Side Chains at the Interface of a Minibinder and a DUF2147 Protein

Our starting design is a 69-residue helical minibinder that lays a long loop across the strands of its target, a DUF2147 domain-containing protein from Pseudomonadota. Every structure and outcome here is a computed prediction, untested in the laboratory.

Target sequence: MKASLVFRRSGGSMMLFVMGLFFAVVTHAQQVAADEIIGTWEADDGSVKLEMYKAGSEFEARLLYGNQVVESDNVTFKPDTKNPNPALRSRLLKNIVFLSGLHWEDDQWTGGSLYDGSTGRTYTCKVTIKEGQMHLRGYLGISALGQTKVFHRAKG

Starting binder sequence: QYTPADREAIRKFERVLQKVMGDRAAENPRARALTRIFRNLLRTREQGFSGQPLDIDEDELEAHLRSLQ

Predicted structure:
Amino acid sequence: MKASLVFRRSGGSMMLFVMGLFFAVVTHAQQVAADEIIGTWEADDGSVKLEMYKAGSEFEARLLYGNQVVESDNVTFKPDTKNPNPALRSRLLKNIVFLSGLHWEDDQWTGGSLYDGSTGRTYTCKVTIKEGQMHLRGYLGISALGQTKVFHRAKG
Amino acid sequence: QYTPADREAIRKFERVLQKVMGDRAAENPRARALTRIFRNLLRTREQGFSGQPLDIDEDELEAHLRSLQ
Repeated sequence: MKASLVFRRSGGSMMLFVMGLFFAVVTHAQQVAADEIIGTWEADDGSVKLEMYKAGSEFEARLLYGNQVVESDNVTFKPDTKNPNPALRSRLLKNIVFLSGLHWEDDQWTGGSLYDGSTGRTYTCKVTIKEGQMHLRGYLGISALGQTKVFHRAKG
Repeated sequence: QYTPADREAIRKFERVLQKVMGDRAAENPRARALTRIFRNLLRTREQGFSGQPLDIDEDELEAHLRSLQ
């Protein structure tokens, strides 16, 4: 009997197992990195507080506080009166999903939609995390021409 | 009237545009469209996204402009 048949069968099974293990390790590391965005974040200037969470394969955020979307009591949310869609104008801005569609790619979260209820404008957005700080960039057209707000982690 | 941050954004935008395209920027319809977008952002920046200064990523802008040629 030829030992080559046993070696080829054993060699093929070991190569497939090792390749499967490397794929699993890389996939897990990407999910852990992508999940770094999850949590409660507060703008360094105190203007916005949000809760980022996973929604299927994407990330979304609820608006917890916004200094331009609360009444003078700093607590009561305003209605969404500037929304381009008249059907949405009577809703309160409290806990709306104002960030959506973010997906992890190339060490950042890209392709997001950012709704600013204070103006009724929607931006394209992307997120990076640098030294434990979240950089939320909103832009129209290309991201090279944009505005960035920096956030620190907050306790939920 | 332009703030110091607006002047910095304008200087960055114009410097990269001149570096990549020089005088040919005026002849490129896509570069003209981008310039209109930039000017509109300057006009409206104080109204939205919490009034943050307009910020130019010069490396990304350069790469984008080179892709238009």

Binder residues F13, L34, F38, L41 and I56 gather around the target's L145. In the long loop, F49 rests on a patch that includes target L114, Y123 and L136, while D55 forms a salt bridge with target R137. On the binder's fourth helix, E60 pairs with target K126. Each trial is compared with the baseline, the best design so far.

Trial 1. F38, on the binder's third helix, leans against target L145. What does the larger ring of F38W do?

Result: Predicted affinity is about the same, and F38 stays. Tryptophan touches L145 too, but binder L41 loses its contact there, so the extra bulk seems to add nothing overall.

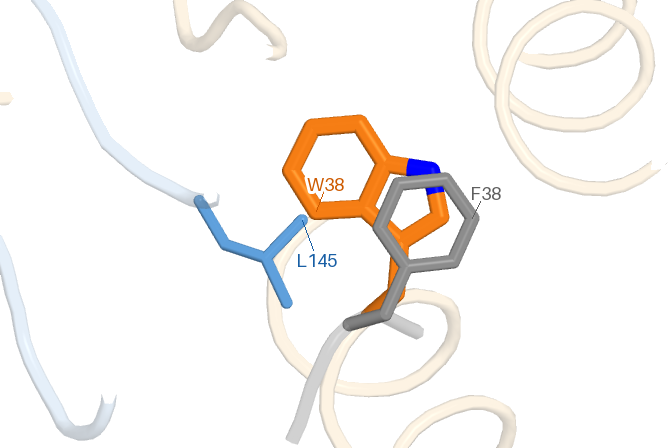
F38W beside target L145, with the old side chain gray, the new one orange and the target blue. The close-ups each come from a single predicted structure, whose polar contacts are dashed; only those that persist from model to model count as bonds in the text.

Trial 2. Binder D55 pairs its charge with target R137 and makes backbone hydrogen bonds to R137 and G146. How does D55W fare?

Result: Predicted affinity decreases, so D55 remains. The backbone bonds survive, but tryptophan cannot form the salt bridge, which is the likely cost.

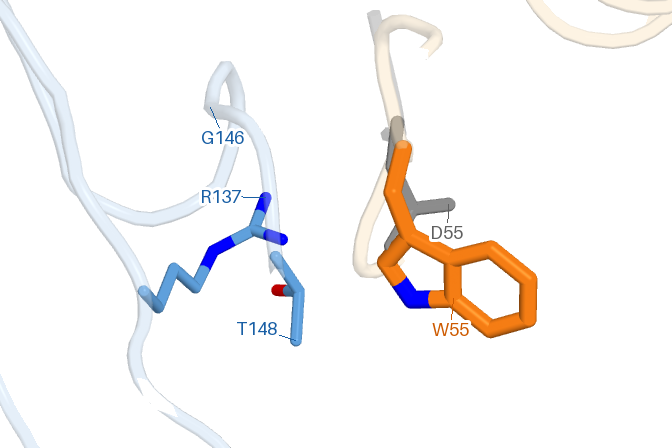
D55W with target R137, G146 and T148.

Trial 3. L34, on the binder's third helix, touches target I142 and L145. What happens with the more flexible L34M?

Result: The calculation has no clear preference, and we keep leucine. Methionine touches only I142, suggesting that this position's contact with L145 is dispensable.

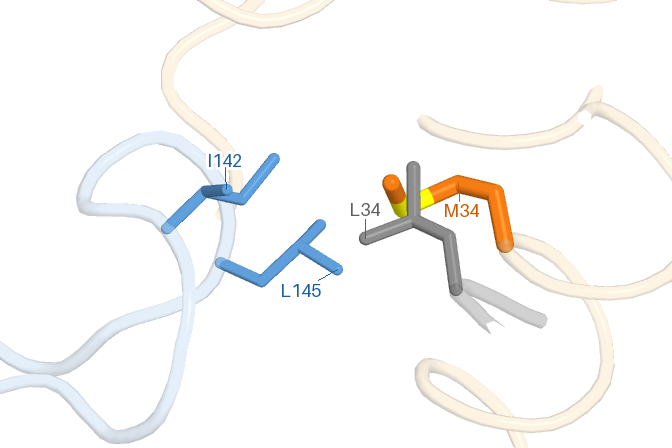
L34M with target I142 and L145.

Trial 4. G48, in the binder's long loop, only grazes target D116, R121, Y123 and Q147. What follows when G48P restricts this flexible position?

Result: Predicted affinity increases, and G48P enters the baseline. Proline lies against target Y123, G138 and Q147, taking over the first two from binder F49. Nearby, binder E46 gains a salt bridge to target R121 and a contact with L140. The ring probably both fills space and steadies the loop.

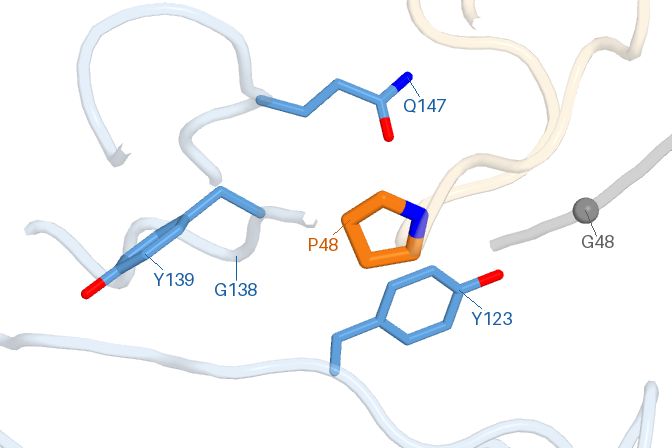
G48P with target Y123, G138, Y139 and Q147, the old binder laid onto the new pose.

Trial 5. Binder E46 now touches target L140 and pairs with R121. What does E46Y make of this site?

Result: Predicted affinity holds level, and E46 stays. Tyrosine keeps L140 and exchanges R121 for target Y123, so aromatic packing may offset the lost salt bridge.

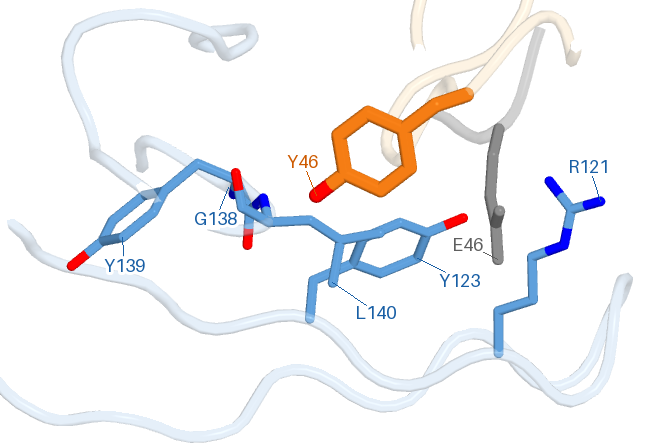
E46Y with target R121, Y123, G138, Y139 and L140.

Trial 6. Binder loop residue Q52 hydrogen-bonds to the backbone of target T148 and, through its own backbone, to Q147. How does Q52Y compare?

Result: The two are about even in the calculation, so the baseline stands. Tyrosine keeps the Q147 bond, loses the T148 bond, lies against T148 and K149, and hydrogen-bonds to target D45 and K149. Added contacts need not mean tighter predicted binding.

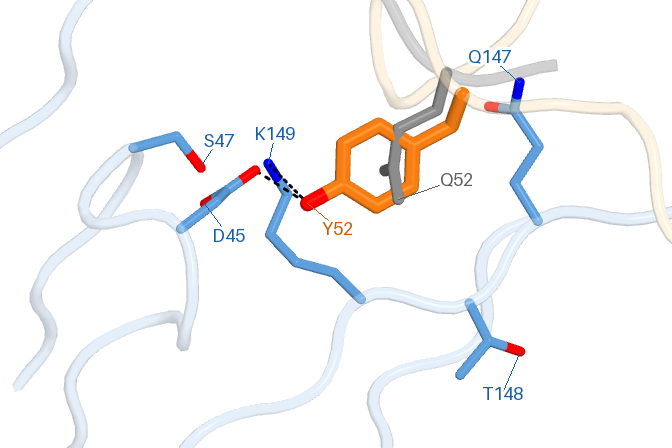
Q52Y with target D45, S47, Q147, T148 and K149.

Trial 7. In the current baseline, binder loop residue I56 only brushes target R137, A144 and L145. What comes of trimming one carbon with I56V?

Result: The calculation favors the mutation, and I56V joins G48P in the baseline. Valine settles against L145. Perhaps the shorter branched side chain lets the loop fit more comfortably around that leucine.

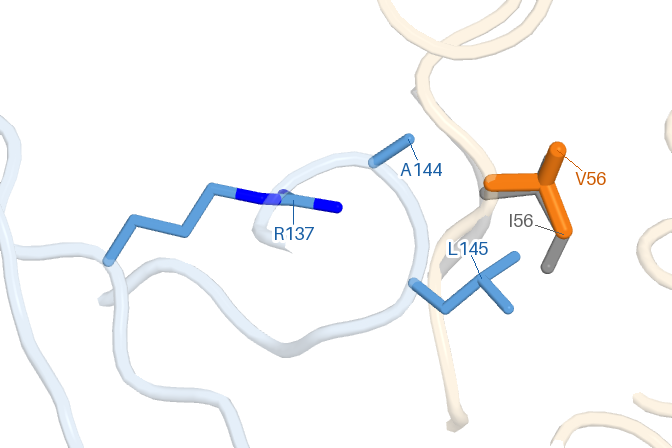
I56V with target R137, A144 and L145.

Trial 8. L54, in the same binder loop, covers target G146. What if L54E puts a charge there?

Result: Predicted affinity decreases, and leucine is retained. Glutamate still touches G146 and even hydrogen-bonds to its backbone. That bond probably fails to repay the cost of drawing a carboxylate partly out of water.

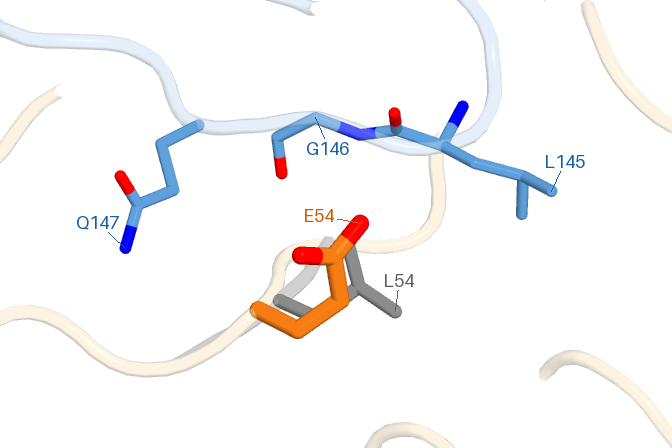
L54E with target L145, G146 and Q147.

Trial 9. Binder F49 sits among target L114, L136, Q147, T148 and K149, with a backbone hydrogen bond to Q147. What should we expect from F49L, which keeps the position hydrophobic?

Result: Predicted affinity decreases sharply, and F49 stays. Leucine reaches the same residues, but the backbone bond disappears and binder Q52 rearranges its contacts. The likely explanation is that leucine cannot fill this patch as a broad, flat ring does.

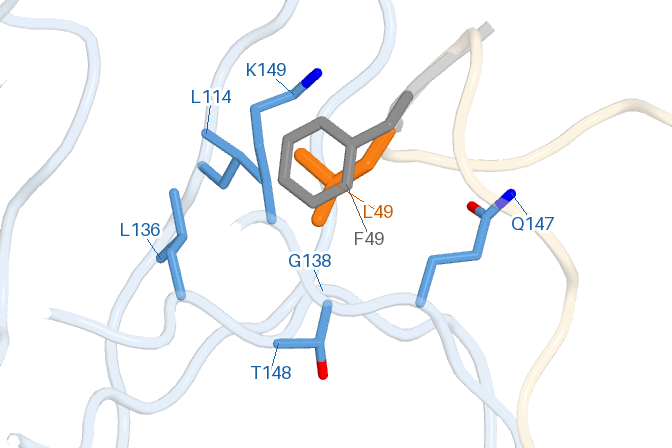
F49L with target L114, L136, G138, Q147, T148 and K149.

Trial 10. Binder loop residue Q47 rests against target Q147. What happens when Q47G removes its side chain?

Result: There is little change in predicted affinity, and Q47 is kept. Glycine gives up the packing but makes a backbone hydrogen bond to target Y123, which binder E46 now engages too. These gains may balance the losses, which include binder Q52's bonds to target T148 and K149.

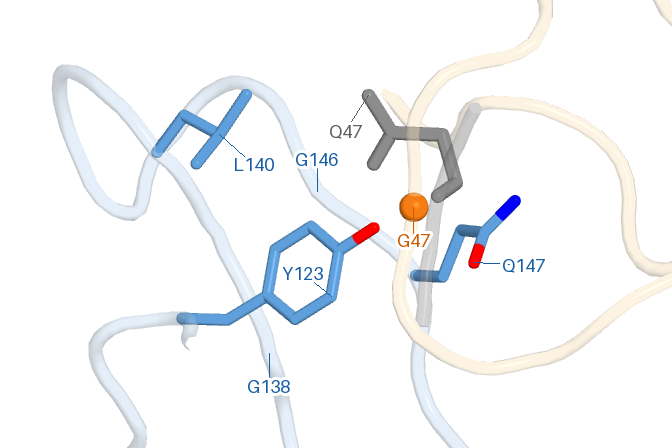
Q47G with target Y123, G138, L140, G146 and Q147.

Trial 11. Binder E60 forms a salt bridge with target K126 and hydrogen-bonds to S143 and the backbone of A144. How does E60Y fare?

Result: The mutation is disfavored by the calculation and set aside. Tyrosine lies against target K126, R137, S143 and A144 but makes none of those polar bonds. Here, packing appears to be a poor substitute for a well-placed carboxylate.

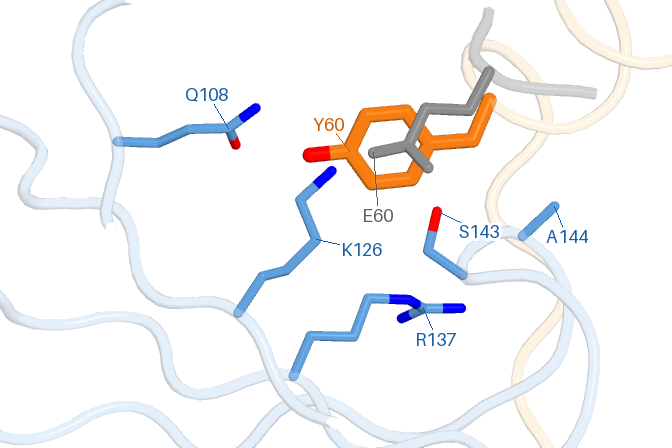
E60Y with target Q108, K126, R137, S143 and A144.

Trial 12. S50, in the binder's long loop, has only a glancing contact with target Q68. What does S50G do?

Result: Predicted affinity stays much the same, and serine remains. The backbones of G50 and F49 bond to target D116, while F49 loses its bond to Q147, possibly an even trade.

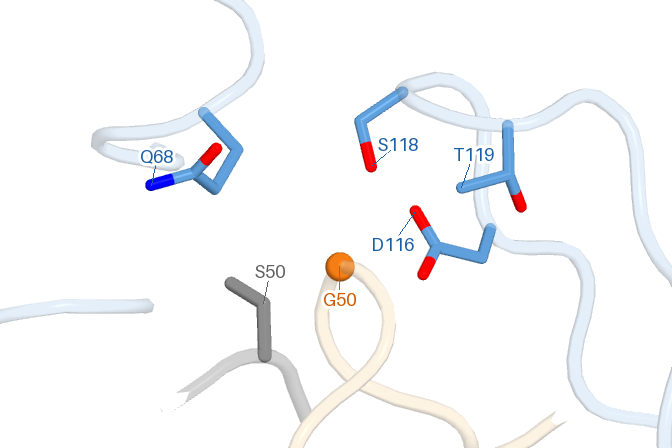
S50G with target Q68, D116, S118 and T119.

Trial 13. L61, on the binder's fourth helix, sits against target A144. What is the effect of the unbranched L61M?

Result: Predicted affinity decreases, so we keep L61. Methionine scarcely reaches A144, and neighboring E60 no longer packs against target S143. Leucine's shape may help seat this helix on the target loop.

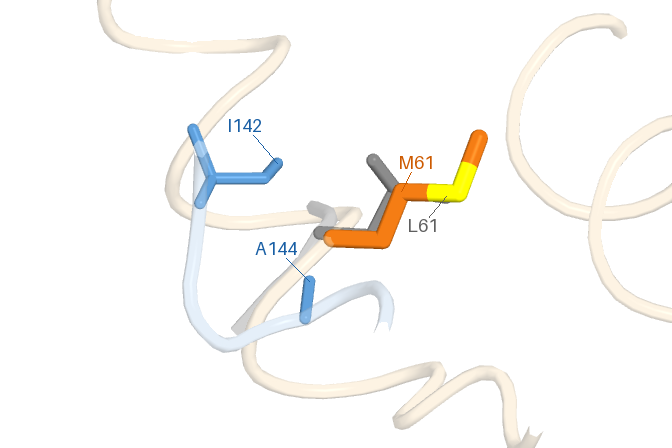
L61M with target I142 and A144.

Trial 14. Binder D55 still has its salt bridge to target R137 and its backbone bonds to R137 and G146. What about D55M, with a side chain slimmer than tryptophan?

Result: The calculation disfavors methionine as well, and D55 stays. Again the backbone bonds persist and the salt bridge goes. The contacts lost elsewhere also vanish with the neutral Q47G, which points to the missing charge as the cause.

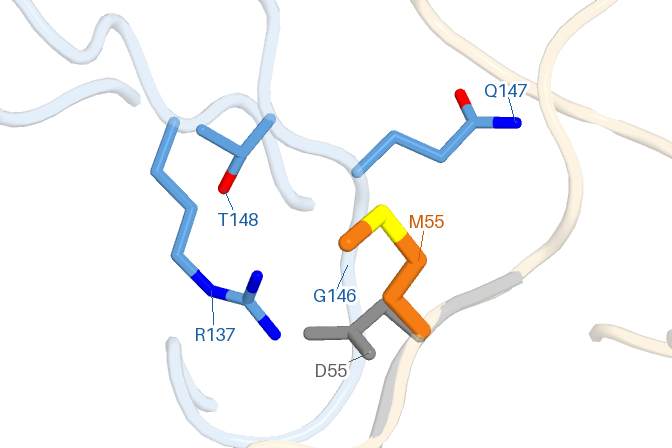
D55M with target R137, G146, Q147 and T148.

Trial 15. R39, on the binder's third helix, has no lasting contact with the target. Does R39Y make a difference?

Result: Predicted affinity is essentially unchanged, and R39 remains. Tyrosine finds no partner either. Contacts shift elsewhere, including loss of F49's backbone bond to target Q147, which suggests that the F49L penalty comes mainly from losing the ring.

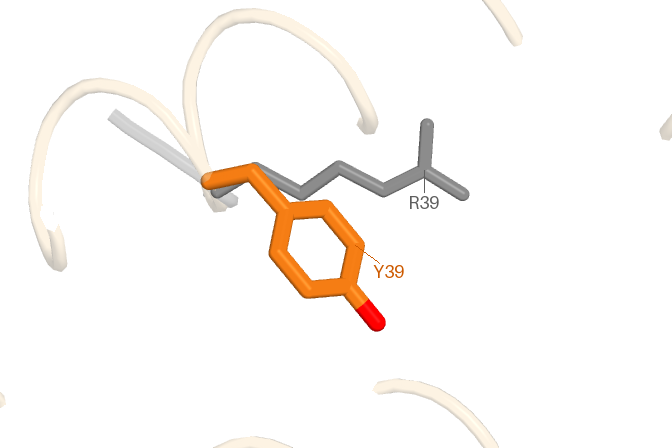
R39Y, with no target residue near enough to draw.

Trial 16. Return to binder S50, which just skims target Q68. What does the long, charged side chain of S50R bring?

Result: It is neither favored nor disfavored by the calculation, so serine stays. Arginine hydrogen-bonds to target Q68 and S118, but these bonds may be worth little more than the bonds to water they replace.

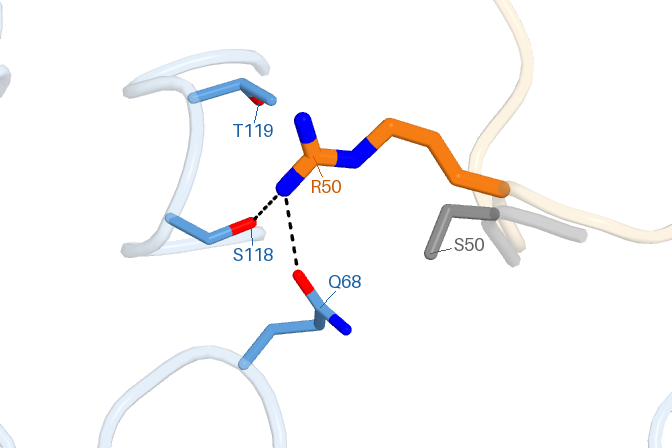
S50R with target Q68, S118 and T119.

Trial 17. F13, on the binder's first helix, touches target L145. What happens when F13Y adds a hydroxyl?

Result: Predicted affinity hardly moves, and F13 is retained. The ring still meets L145, and the hydroxyl gains no bond to the target.

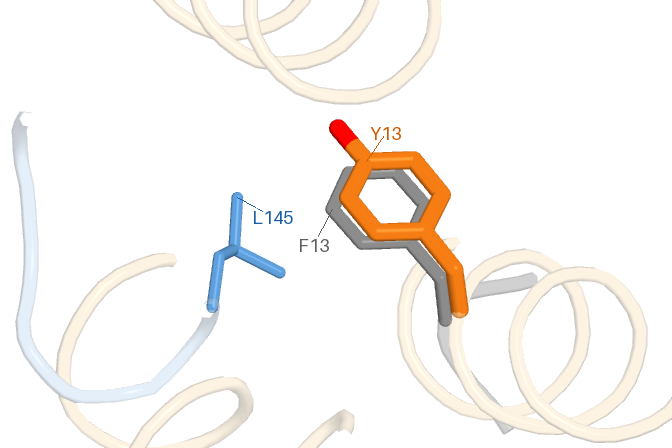
F13Y beside target L145.

The best design in the series carries G48P and I56V. The calculation strongly favors it over the start, and its interface is predicted with confidence.

Final binder sequence: QYTPADREAIRKFERVLQKVMGDRAAENPRARALTRIFRNLLRTREQPFSGQPLDVDEDELEAHLRSLQ

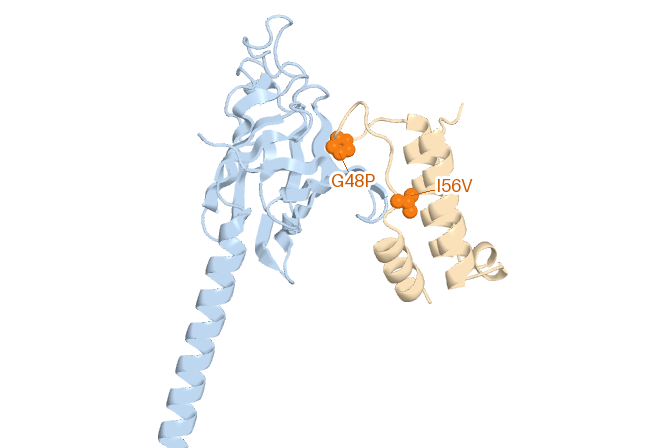
The whole final complex, with the target pale blue, the binder pale orange, and the side chains changed by G48P and I56V as orange spheres.

What, then, does this target want from a binder? Over the strand surface around target L114, Y123, L136 and Q147, the predictions favor proline at binder position 48 and phenylalanine at 49. Around target L145 they favor a hydrophobic cluster of binder F13, F38 and L41 with a compact valine at 56, and enlarging the rings brings no gain. Leucines at binder positions 54 and 61 suit the target's small G146 and A144. The predictions also favor acidic side chains at binder positions 55 and 60, facing target R137 and K126.

The changes to avoid, on this computed evidence, are replacing the ring at 49 with leucine, trading either acid for a bulky neutral residue, putting glutamate at 54 and swapping in methionine at 61. Binder positions 34, 39, 46, 47, 50 and 52 tolerate the mutations tried, but even new hydrogen bonds there leave predicted affinity about where it is.